A nanobody against a loop and helix of a plant membrane protein

The binder covered a small patch of Transmembrane protein 256 homolog, from Pentapetalae, where a loop runs into the start of a helix. The patch mixes charged and polar side chains with proline rings.

Target sequence: MPLSPLLPRPKLKRNQAMNPRLWHKVAAISGIAALGLGTYGSHGFKPNDPTYKQVWQTASLYHLVHTAALLAAPLTKHPNIFGGLLTAGIMAFSGTCYVVAYLEDRSYSRLAPFGGFAFIGAWASLLF

Starting nanobody: EVQLVESGGGLVQAGGSLRLSCVASGITFGGSTNAWYRQPPGNERDWVATIEDDDTNYADSVKGRFTVSRDNAKNTLYLQMNSLEPEDTATYYCWDQQHQIWGQGTLVTVSS

Structure prediction before any mutation:
């Protein structure tokens, strides 16, 4: 038997010793949802006021872009901050915009700015 | 150079009719969604009517009184406004979804 028990135990990986696949799983679920909602937006969503098609398209664009960014979360200094803020931004910004477009009622847009700030915070976290 | 030019606005008595026209230049309406909006004095712009292919939709306040139509050969969008009421007083705007452009607007005034 080698003297391996006398060697120091390997240190835990950085404070993100959680399953590194977490953000890939979140991105996978979000990506499937984004494709489904995007397909609906192109083929099934027929608002009375057609300016809401642009609102849906904006929601879909931000949803897809930030879903793709989630794949990079495990490579960042702060994966849970980056991934968490991206996820919150997707839900608050894109989710709100989908609801606004579907109901054709801009009063539901109150949460969208907070989602935008979450996205900004996520991108800013890469600087530190 | 792409633009939409509305015409046919003016002063009309309540109960009267007007026909608005919107001529596109630099683009074609075929294959696009087109709409009419209106902005009453001192108020926000409101949706009036939409046409996509042969499908038309109207705001509740104008259903049965207004008719939107499109002549692709003349590249012109129309709004026939019947049984006009003073609350229909507004600047009317033509809109093209494909190019995301607005016309300059034409003023409709409905007097009592």
């Amino acid at each position: 038997m080698p003297l391996s028990p006398l060697l120091p135990r390997p240190k835990l990986k950085r404070n993100q010793a959680m399953n590194p696949r977490l953000w890939h799983k979140v991105a996978a679920i979000s990506g499937i949802a984004a494709l489904g909602l995007g397909t609906y937006g192109s083929h099934g969503f027929k608002p009375n006021d057609p300016t809401y098609k642009q609102v849906w398209q904006t929601a879909s664009l931000y949803h897809l872009v930030h879903t793709a960014a989630l794949l990079a979360a495990p490579l960042t200094k702060h994966p849970n901050i980056f991934g968490g803020l991206l996820t919150a931004g997707i839900m608050a910004f894109s989710g709100t915009c989908y609801v606004v477009a579907y109901l054709e009622d801009r009063s539901y847009s109150r949460l969208a700015p907070f989602g935008g700030f979450a996205f900004i915070g996520a991108w800013a976290s890469l600087l530190f | 150079e792409v633009q939409l030019v509305e015409s046919g606005g003016g002063l009309v008595q309540a109960g009267g009719s007007l026909r608005l026209s919107c001529v596109a230049s630099g683009i074609t309406f075929g294959g696009s969604t087109n709409a009419w909006y209106r902005q009453p004095p001192g108020n926000e712009r409101d949706w009036v009517a939409t046409i996509e292919d042969d499908d038309t939709n109207y705001a509740d306040s104008v259903k049965g009184r207004f008719t939107v139509s499109r002549d692709n050969a003349k590249n012109t969008l129309y709004l026939q406004m019947n049984s006009l009421e003073p609350e229909d007083t507004a600047t009317y705007y033509c809109w093209d979804q494909q190019h995301q452009i607005w016309g300059q607007g034409t003023l409709v005034t409905v007097s009592s």

Structures were computed rather than measured, as was every verdict on whether binding rose, fell or held. Numbering runs sequentially along each chain, without an antibody scheme.

At the start, the nanobody's Thr33, Ala35, Thr50 and Trp95 surrounded target Pro50. Its Tyr37 hydrogen-bonded to target Asp49, and its Trp47 lay against target Asn48 and Asp49. Each variant was built on the best design so far, called the parent, and replacements always refer to the binder.

The first variant combined A35T and W95Q. Both old residues rested on target Pro50, and Trp95 also reached Thr51. Predicted binding strength was lower than the parent's. No reliable pose emerged, perhaps because two nonpolar contacts with the proline had become more polar at once.

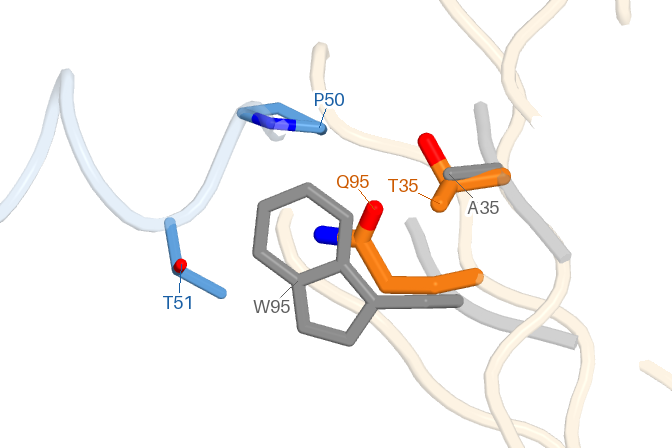
W95Q and A35T near target Pro50 and Thr51, with old side chains gray, new ones orange and target residues blue. Throughout, dashed lines are the polar contacts of just the one model drawn; the text follows the consensus of the predictions, so the two can differ.

Next came T33L, A35D, T50S and Q97N. The first three positions touched target Pro50, Thr50 also hydrogen-bonded to the backbone of target Asn48, and Gln97 grazed target Pro50 and Lys53. The result was a looser predicted binder, and its placement was uncertain. A charged aspartate against a proline ring is one plausible cause.

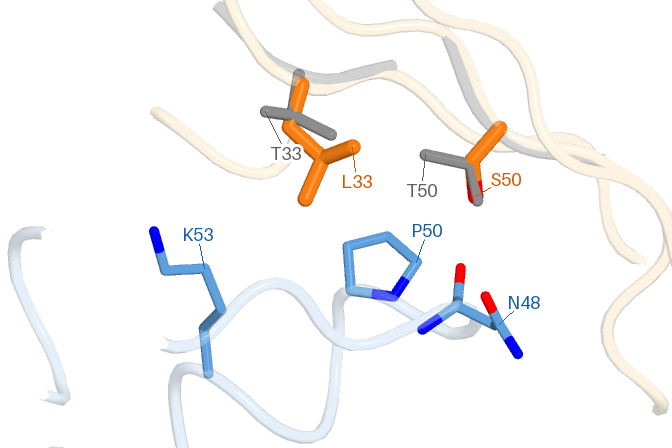
T50S and T33L, overlaid on the parent's pose, with target Asn48, Pro50 and Lys53.

G30E and T33S replaced a glycine with no steady contact and a threonine resting on target Pro50. Together they improved predicted binding, and this variant became the parent. Glu30 stayed off the target and Ser33 only brushed it, but binder Glu52 gained a salt bridge to target Lys53, and binder Gln97 settled against Pro50 and Lys53. The smaller serine may have let its neighbours approach.

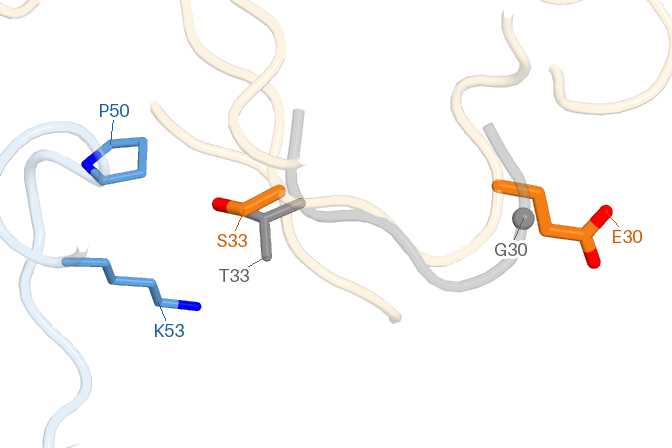
T33S and G30E with target Pro50 and Lys53.

S33T, A35S and E52D altered that light serine contact, the alanine on target Pro50 and the glutamate paired with target Lys53. The complex was likely much looser than the parent's. It had no dependable pose; the shorter aspartate may have fallen short of the lysine, while serine put a hydroxyl beside the proline.

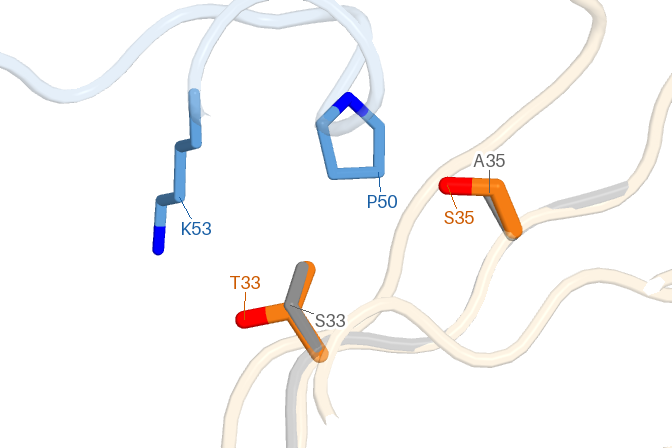
A35S and S33T, overlaid on the parent's pose, with target Pro50 and Lys53.

Another variant carried S33L, W95H, Q97L and Q100Y. Ser33 skimmed target Pro50 and Lys53, Gln97 pressed on both, Trp95 touched target Thr51, and Gln100 hydrogen-bonded to target Gln54. This variant probably bound far less strongly. It could not be placed with confidence, and the cause cannot be pinned on any one replacement.

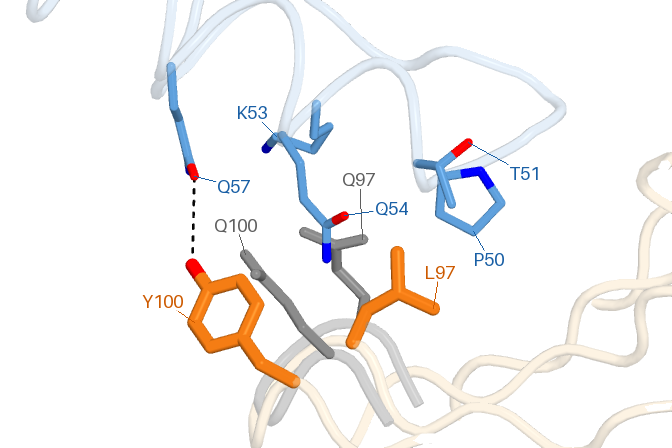
Q97L and Q100Y with target Pro50, Thr51, Lys53, Gln54 and Gln57.

T50I, W95S and Q97D changed the threonine bonded to target Asn48, the tryptophan on target Thr51 and the glutamine on target Pro50 and Lys53. Predicted affinity was sharply lowered. No clear binding mode remained. Isoleucine has no hydroxyl to offer the Asn48 backbone, and the other two replacements reduced the surface available for packing.

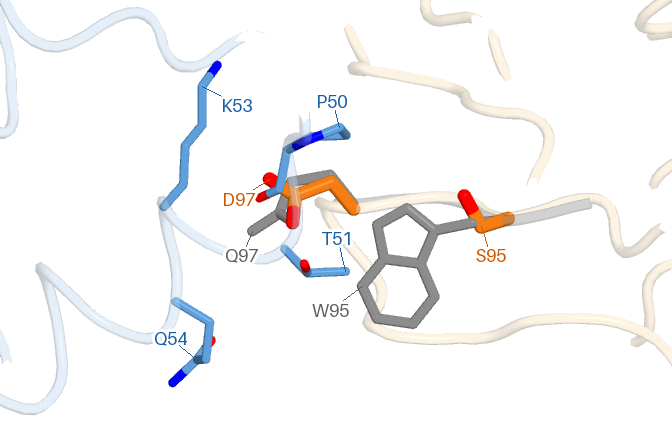
Q97D and W95S, overlaid on the parent's pose, with target Pro50, Thr51, Lys53 and Gln54.

S33T and T50A involved the serine at the edge of target Pro50 and the threonine that touched both Pro50 and the Asn48 backbone. Computed binding strength fell far below the parent's, and the pose was unresolved. Since the starting design had accommodated Thr33, suspicion falls mainly on the loss of binder Thr50's hydrogen bond and packing.

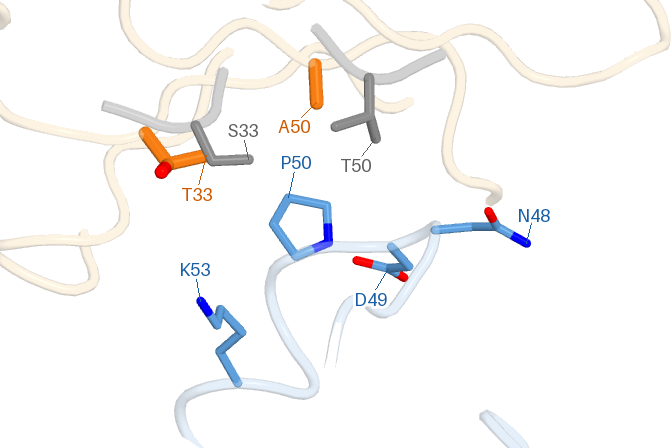
T50A and S33T with target Asn48, Asp49, Pro50 and Lys53.

A35L and W95I put branched aliphatic side chains in place of the alanine on target Pro50 and the tryptophan on target Thr51. This gave a much looser predicted binder with no convincing pose. Both newcomers are hydrophobic, so shape probably mattered: leucine may be too large for the space beside the proline.

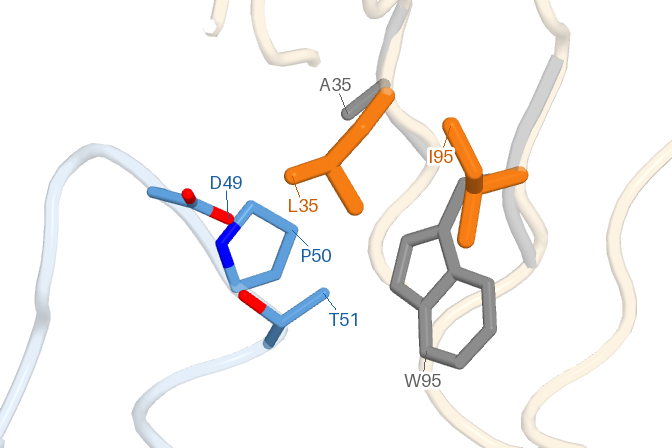
W95I and A35L, overlaid on the parent's pose, with target Asp49, Pro50 and Thr51.

N34G, E52R and N57P followed. Asn34 had no lasting contact, Glu52 paired with target Lys53, and Asn57 grazed target Asn48. Introducing them brought a predicted improvement, and all three were carried forward. Arg52 lay along target Lys46 and hydrogen-bonded to the backbone of Lys46 and Pro47, while Pro57 sat against Asn48. Binder Asp54 gained a salt bridge to Lys46, and binder Tyr37 packed on Thr51. Arginine's long reach and hydrogen-bond donors suit exposed loop carbonyls, which may have outweighed the lost Lys53 pairing.

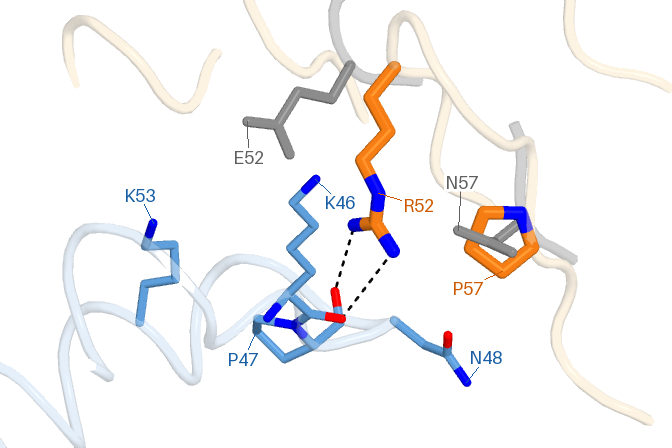
E52R and N57P with target Lys46, Pro47, Asn48 and Lys53.

R52L and Q100N replaced that loop-binding arginine and the glutamine bonded to target Gln54. The modelled complex was much looser than the parent's. Asn100 kept the hydrogen bond, though not the packing, and Leu52 made no steady contact. Binder Asp54 lost target Lys46, and binder Trp102 lost target Thr51. Leucine cannot donate side-chain hydrogen bonds, which probably released the loop.

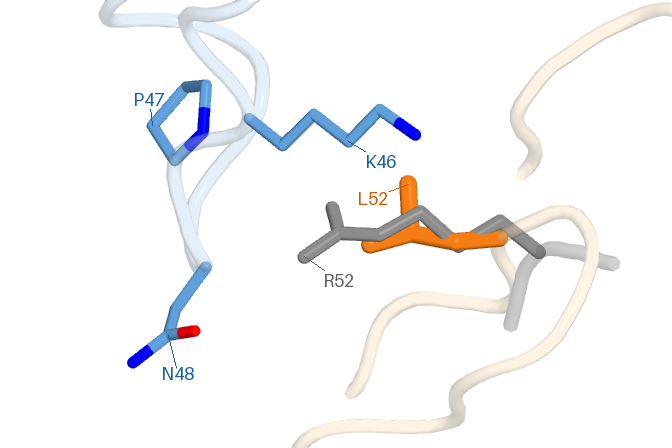
R52L with target Lys46, Pro47 and Asn48.

T50F, W95M and Q100W changed residues touching target Asn48 and Pro50, Pro50 and Thr51, and Gln54, respectively. The variant probably bound far more weakly, and its position was unclear. Phenylalanine would both remove the bond to Asn48 and crowd the proline.

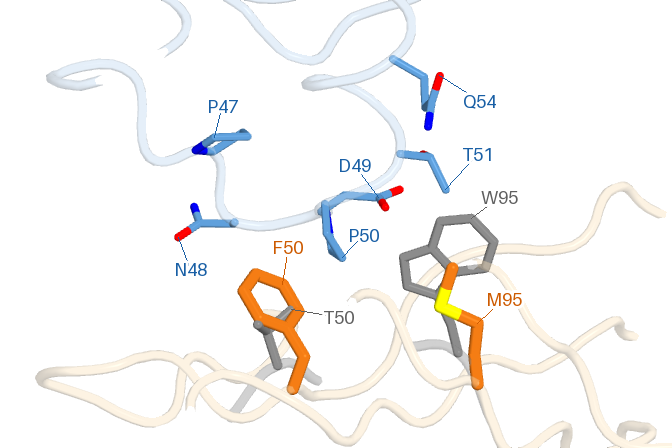
T50F and W95M with target Pro47, Asn48, Asp49, Pro50, Thr51 and Gln54.

W95T, Q97G and Q100L were all in CDR3, where the old residues covered target Pro50, Thr51, Lys53 and Gln54. Predicted affinity was about unchanged, and the parent was kept. Thr95 lost touch with the target, Gly97 only skimmed Pro50, and some packing elsewhere disappeared. Leu100, however, spread across Pro50, Thr51 and Gln54, possibly making up the difference. Binder Trp95 was evidently dispensable in this combination.

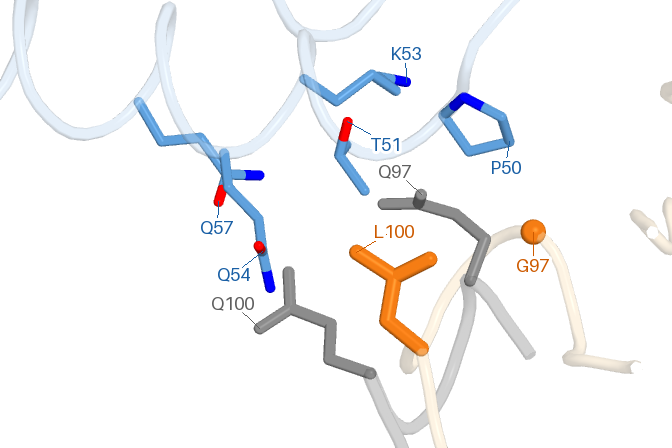
Q100L and Q97G with target Pro50, Thr51, Lys53, Gln54 and Gln57.

In A35Y, T50V, P57L and Q100G, the old residues met target Pro50, Asn48 and Gln54. Predicted binding strength was far below the parent's, with no trustworthy pose. Valine mimics threonine's shape without its hydroxyl, and tyrosine is much bulkier than alanine, so either could have disturbed the fit around Pro50.

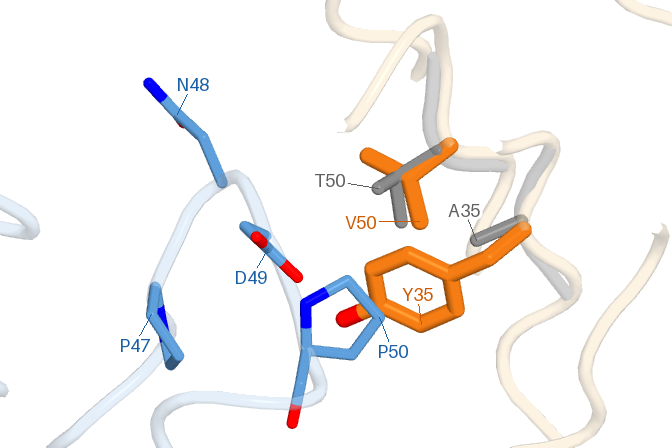
A35Y and T50V, overlaid on the parent's pose, with target Pro47, Asn48, Asp49 and Pro50.

T50I, R52T, P57W and Q97R replaced three residues holding the target loop from Lys46 to Asn48, plus the glutamine on target Pro50 and Lys53. The outcome was a much looser predicted binder that found no settled orientation. Losing the side chains that bonded to the loop backbone at both binder positions 50 and 52 may explain it.

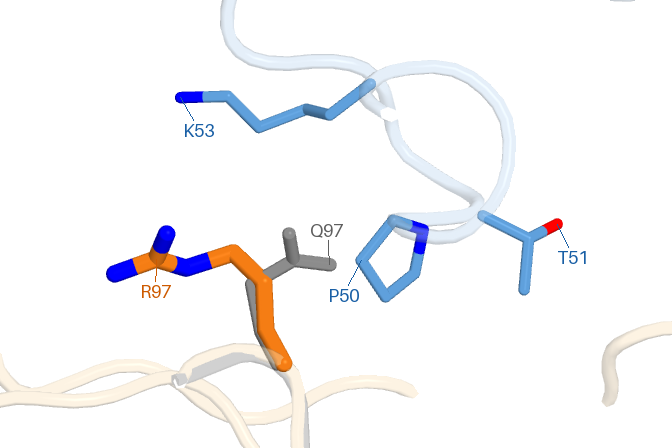
Q97R, overlaid on the parent's pose, with target Pro50, Thr51 and Lys53.

P57V and Q97K swapped the proline against target Asn48 and the glutamine against target Pro50 and Lys53. They produced a steep decline in predicted binding and left the pose in doubt. The new lysine may have been repelled by Lys53, and valine lacks proline's backbone rigidity, but the two effects cannot be separated.

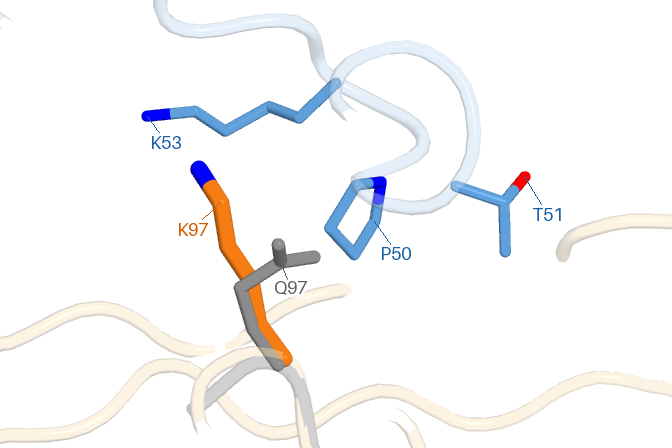
Q97K, overlaid on the parent's pose, with target Pro50, Thr51 and Lys53.

S32D, G34L, R52E and P57R changed two residues without steady contacts, the arginine on target Lys46 and Pro47, and the proline on target Asn48. The complex was likely looser than the parent's. Arg57 took over the backbone bonds to Lys46 and Pro47 and touched Asn48, but Glu52 only brushed Lys53. Binder Asp54 lost its salt bridge, and binder Tyr37 lost target Thr51. Moving the arginine apparently preserved only part of the fit.

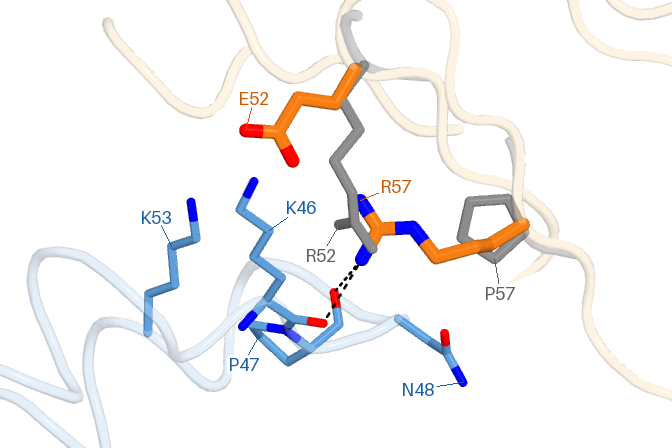
R52E and P57R with target Lys46, Pro47, Asn48 and Lys53.

A35G, R52A and D54S trimmed the alanine on target Pro50, the arginine bonded to the target loop and the aspartate paired with target Lys46. This variant probably bound much less strongly. No firm pose was found, plausibly because all three replacements removed contacting atoms and supplied little in return.

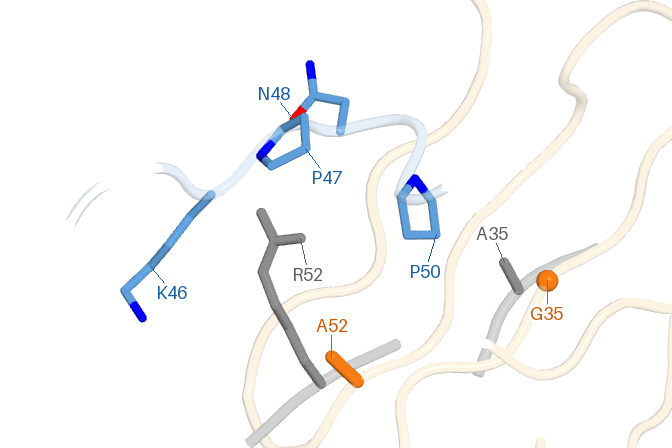
R52A and A35G with target Lys46, Pro47, Asn48 and Pro50.

S33E, D53G, H99N and Q100L replaced three residues that by now had no steady contact, along with the glutamine bonded to target Gln54. Predicted affinity was raised, and this variant became the parent. Leu100 packed against Gln54 without a hydrogen bond, Glu33 lightly touched target Pro50 and Lys53, and Gly53 and Asn99 stayed clear. Binder Arg52 lost its bond to the Lys46 backbone, and binder Asp54 lost its salt bridge. These contacts do not explain the gain.

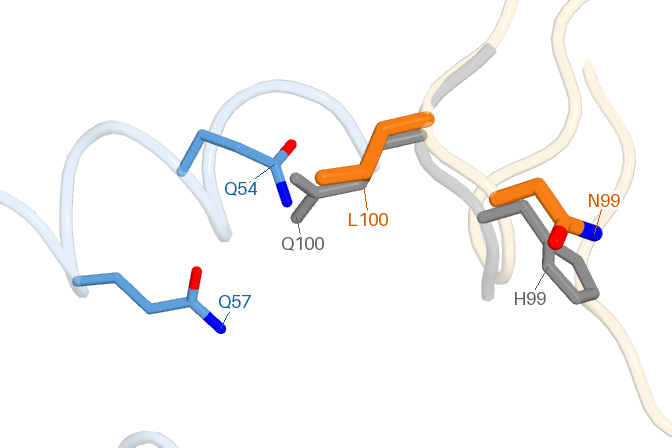
Q100L and H99N with target Gln54 and Gln57.

That variant was the best overall, with far better predicted binding than the start and a moderately confident interface. It carried G30E, T33E, N34G, E52R, D53G, N57P, H99N and Q100L.

Final nanobody: EVQLVESGGGLVQAGGSLRLSCVASGITFEGSEGAWYRQPPGNERDWVATIRGDDTPYADSVKGRFTVSRDNAKNTLYLQMNSLEPEDTATYYCWDQQNLIWGQGTLVTVSS

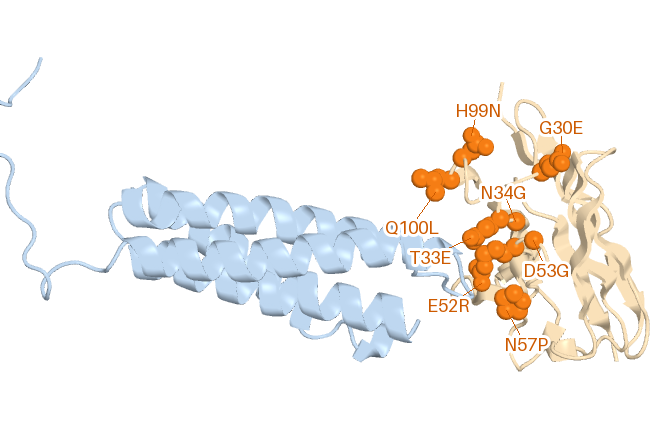
The final complex, with the target pale blue, the binder pale orange and side chains that differ from the start as orange spheres.

The predictions favor a binder that fits closely around target Pro50 and hydrogen-bonds to the loop before it. That means a small, nonpolar Ala35 against the proline and Thr50 bonded to the target's Asn48 backbone. Every variant that changed either fared worse, though always alongside other replacements. Binder Arg52 offers a long donor to the backbone of target Pro47, and binder Pro57 packs on Asn48. The framework's Tyr37 and Trp47, never varied, supply aromatic packing and hydrogen bonds at target Asp49 and Asn48.

On the helix, the predictions allow more freedom. Binder Trp95 and Trp102 cover target Thr51, Gln97 meets target Pro50, and leucine at binder position 100 can pack on target Gln54 without a polar bond. Neither salt bridge to the target's lysines was needed in the best design. The predictions argue against bulk or polarity at binder position 35, giving up Thr50, shortening Arg52 and, more tentatively, placing a positive charge at binder position 97 beside target Lys53.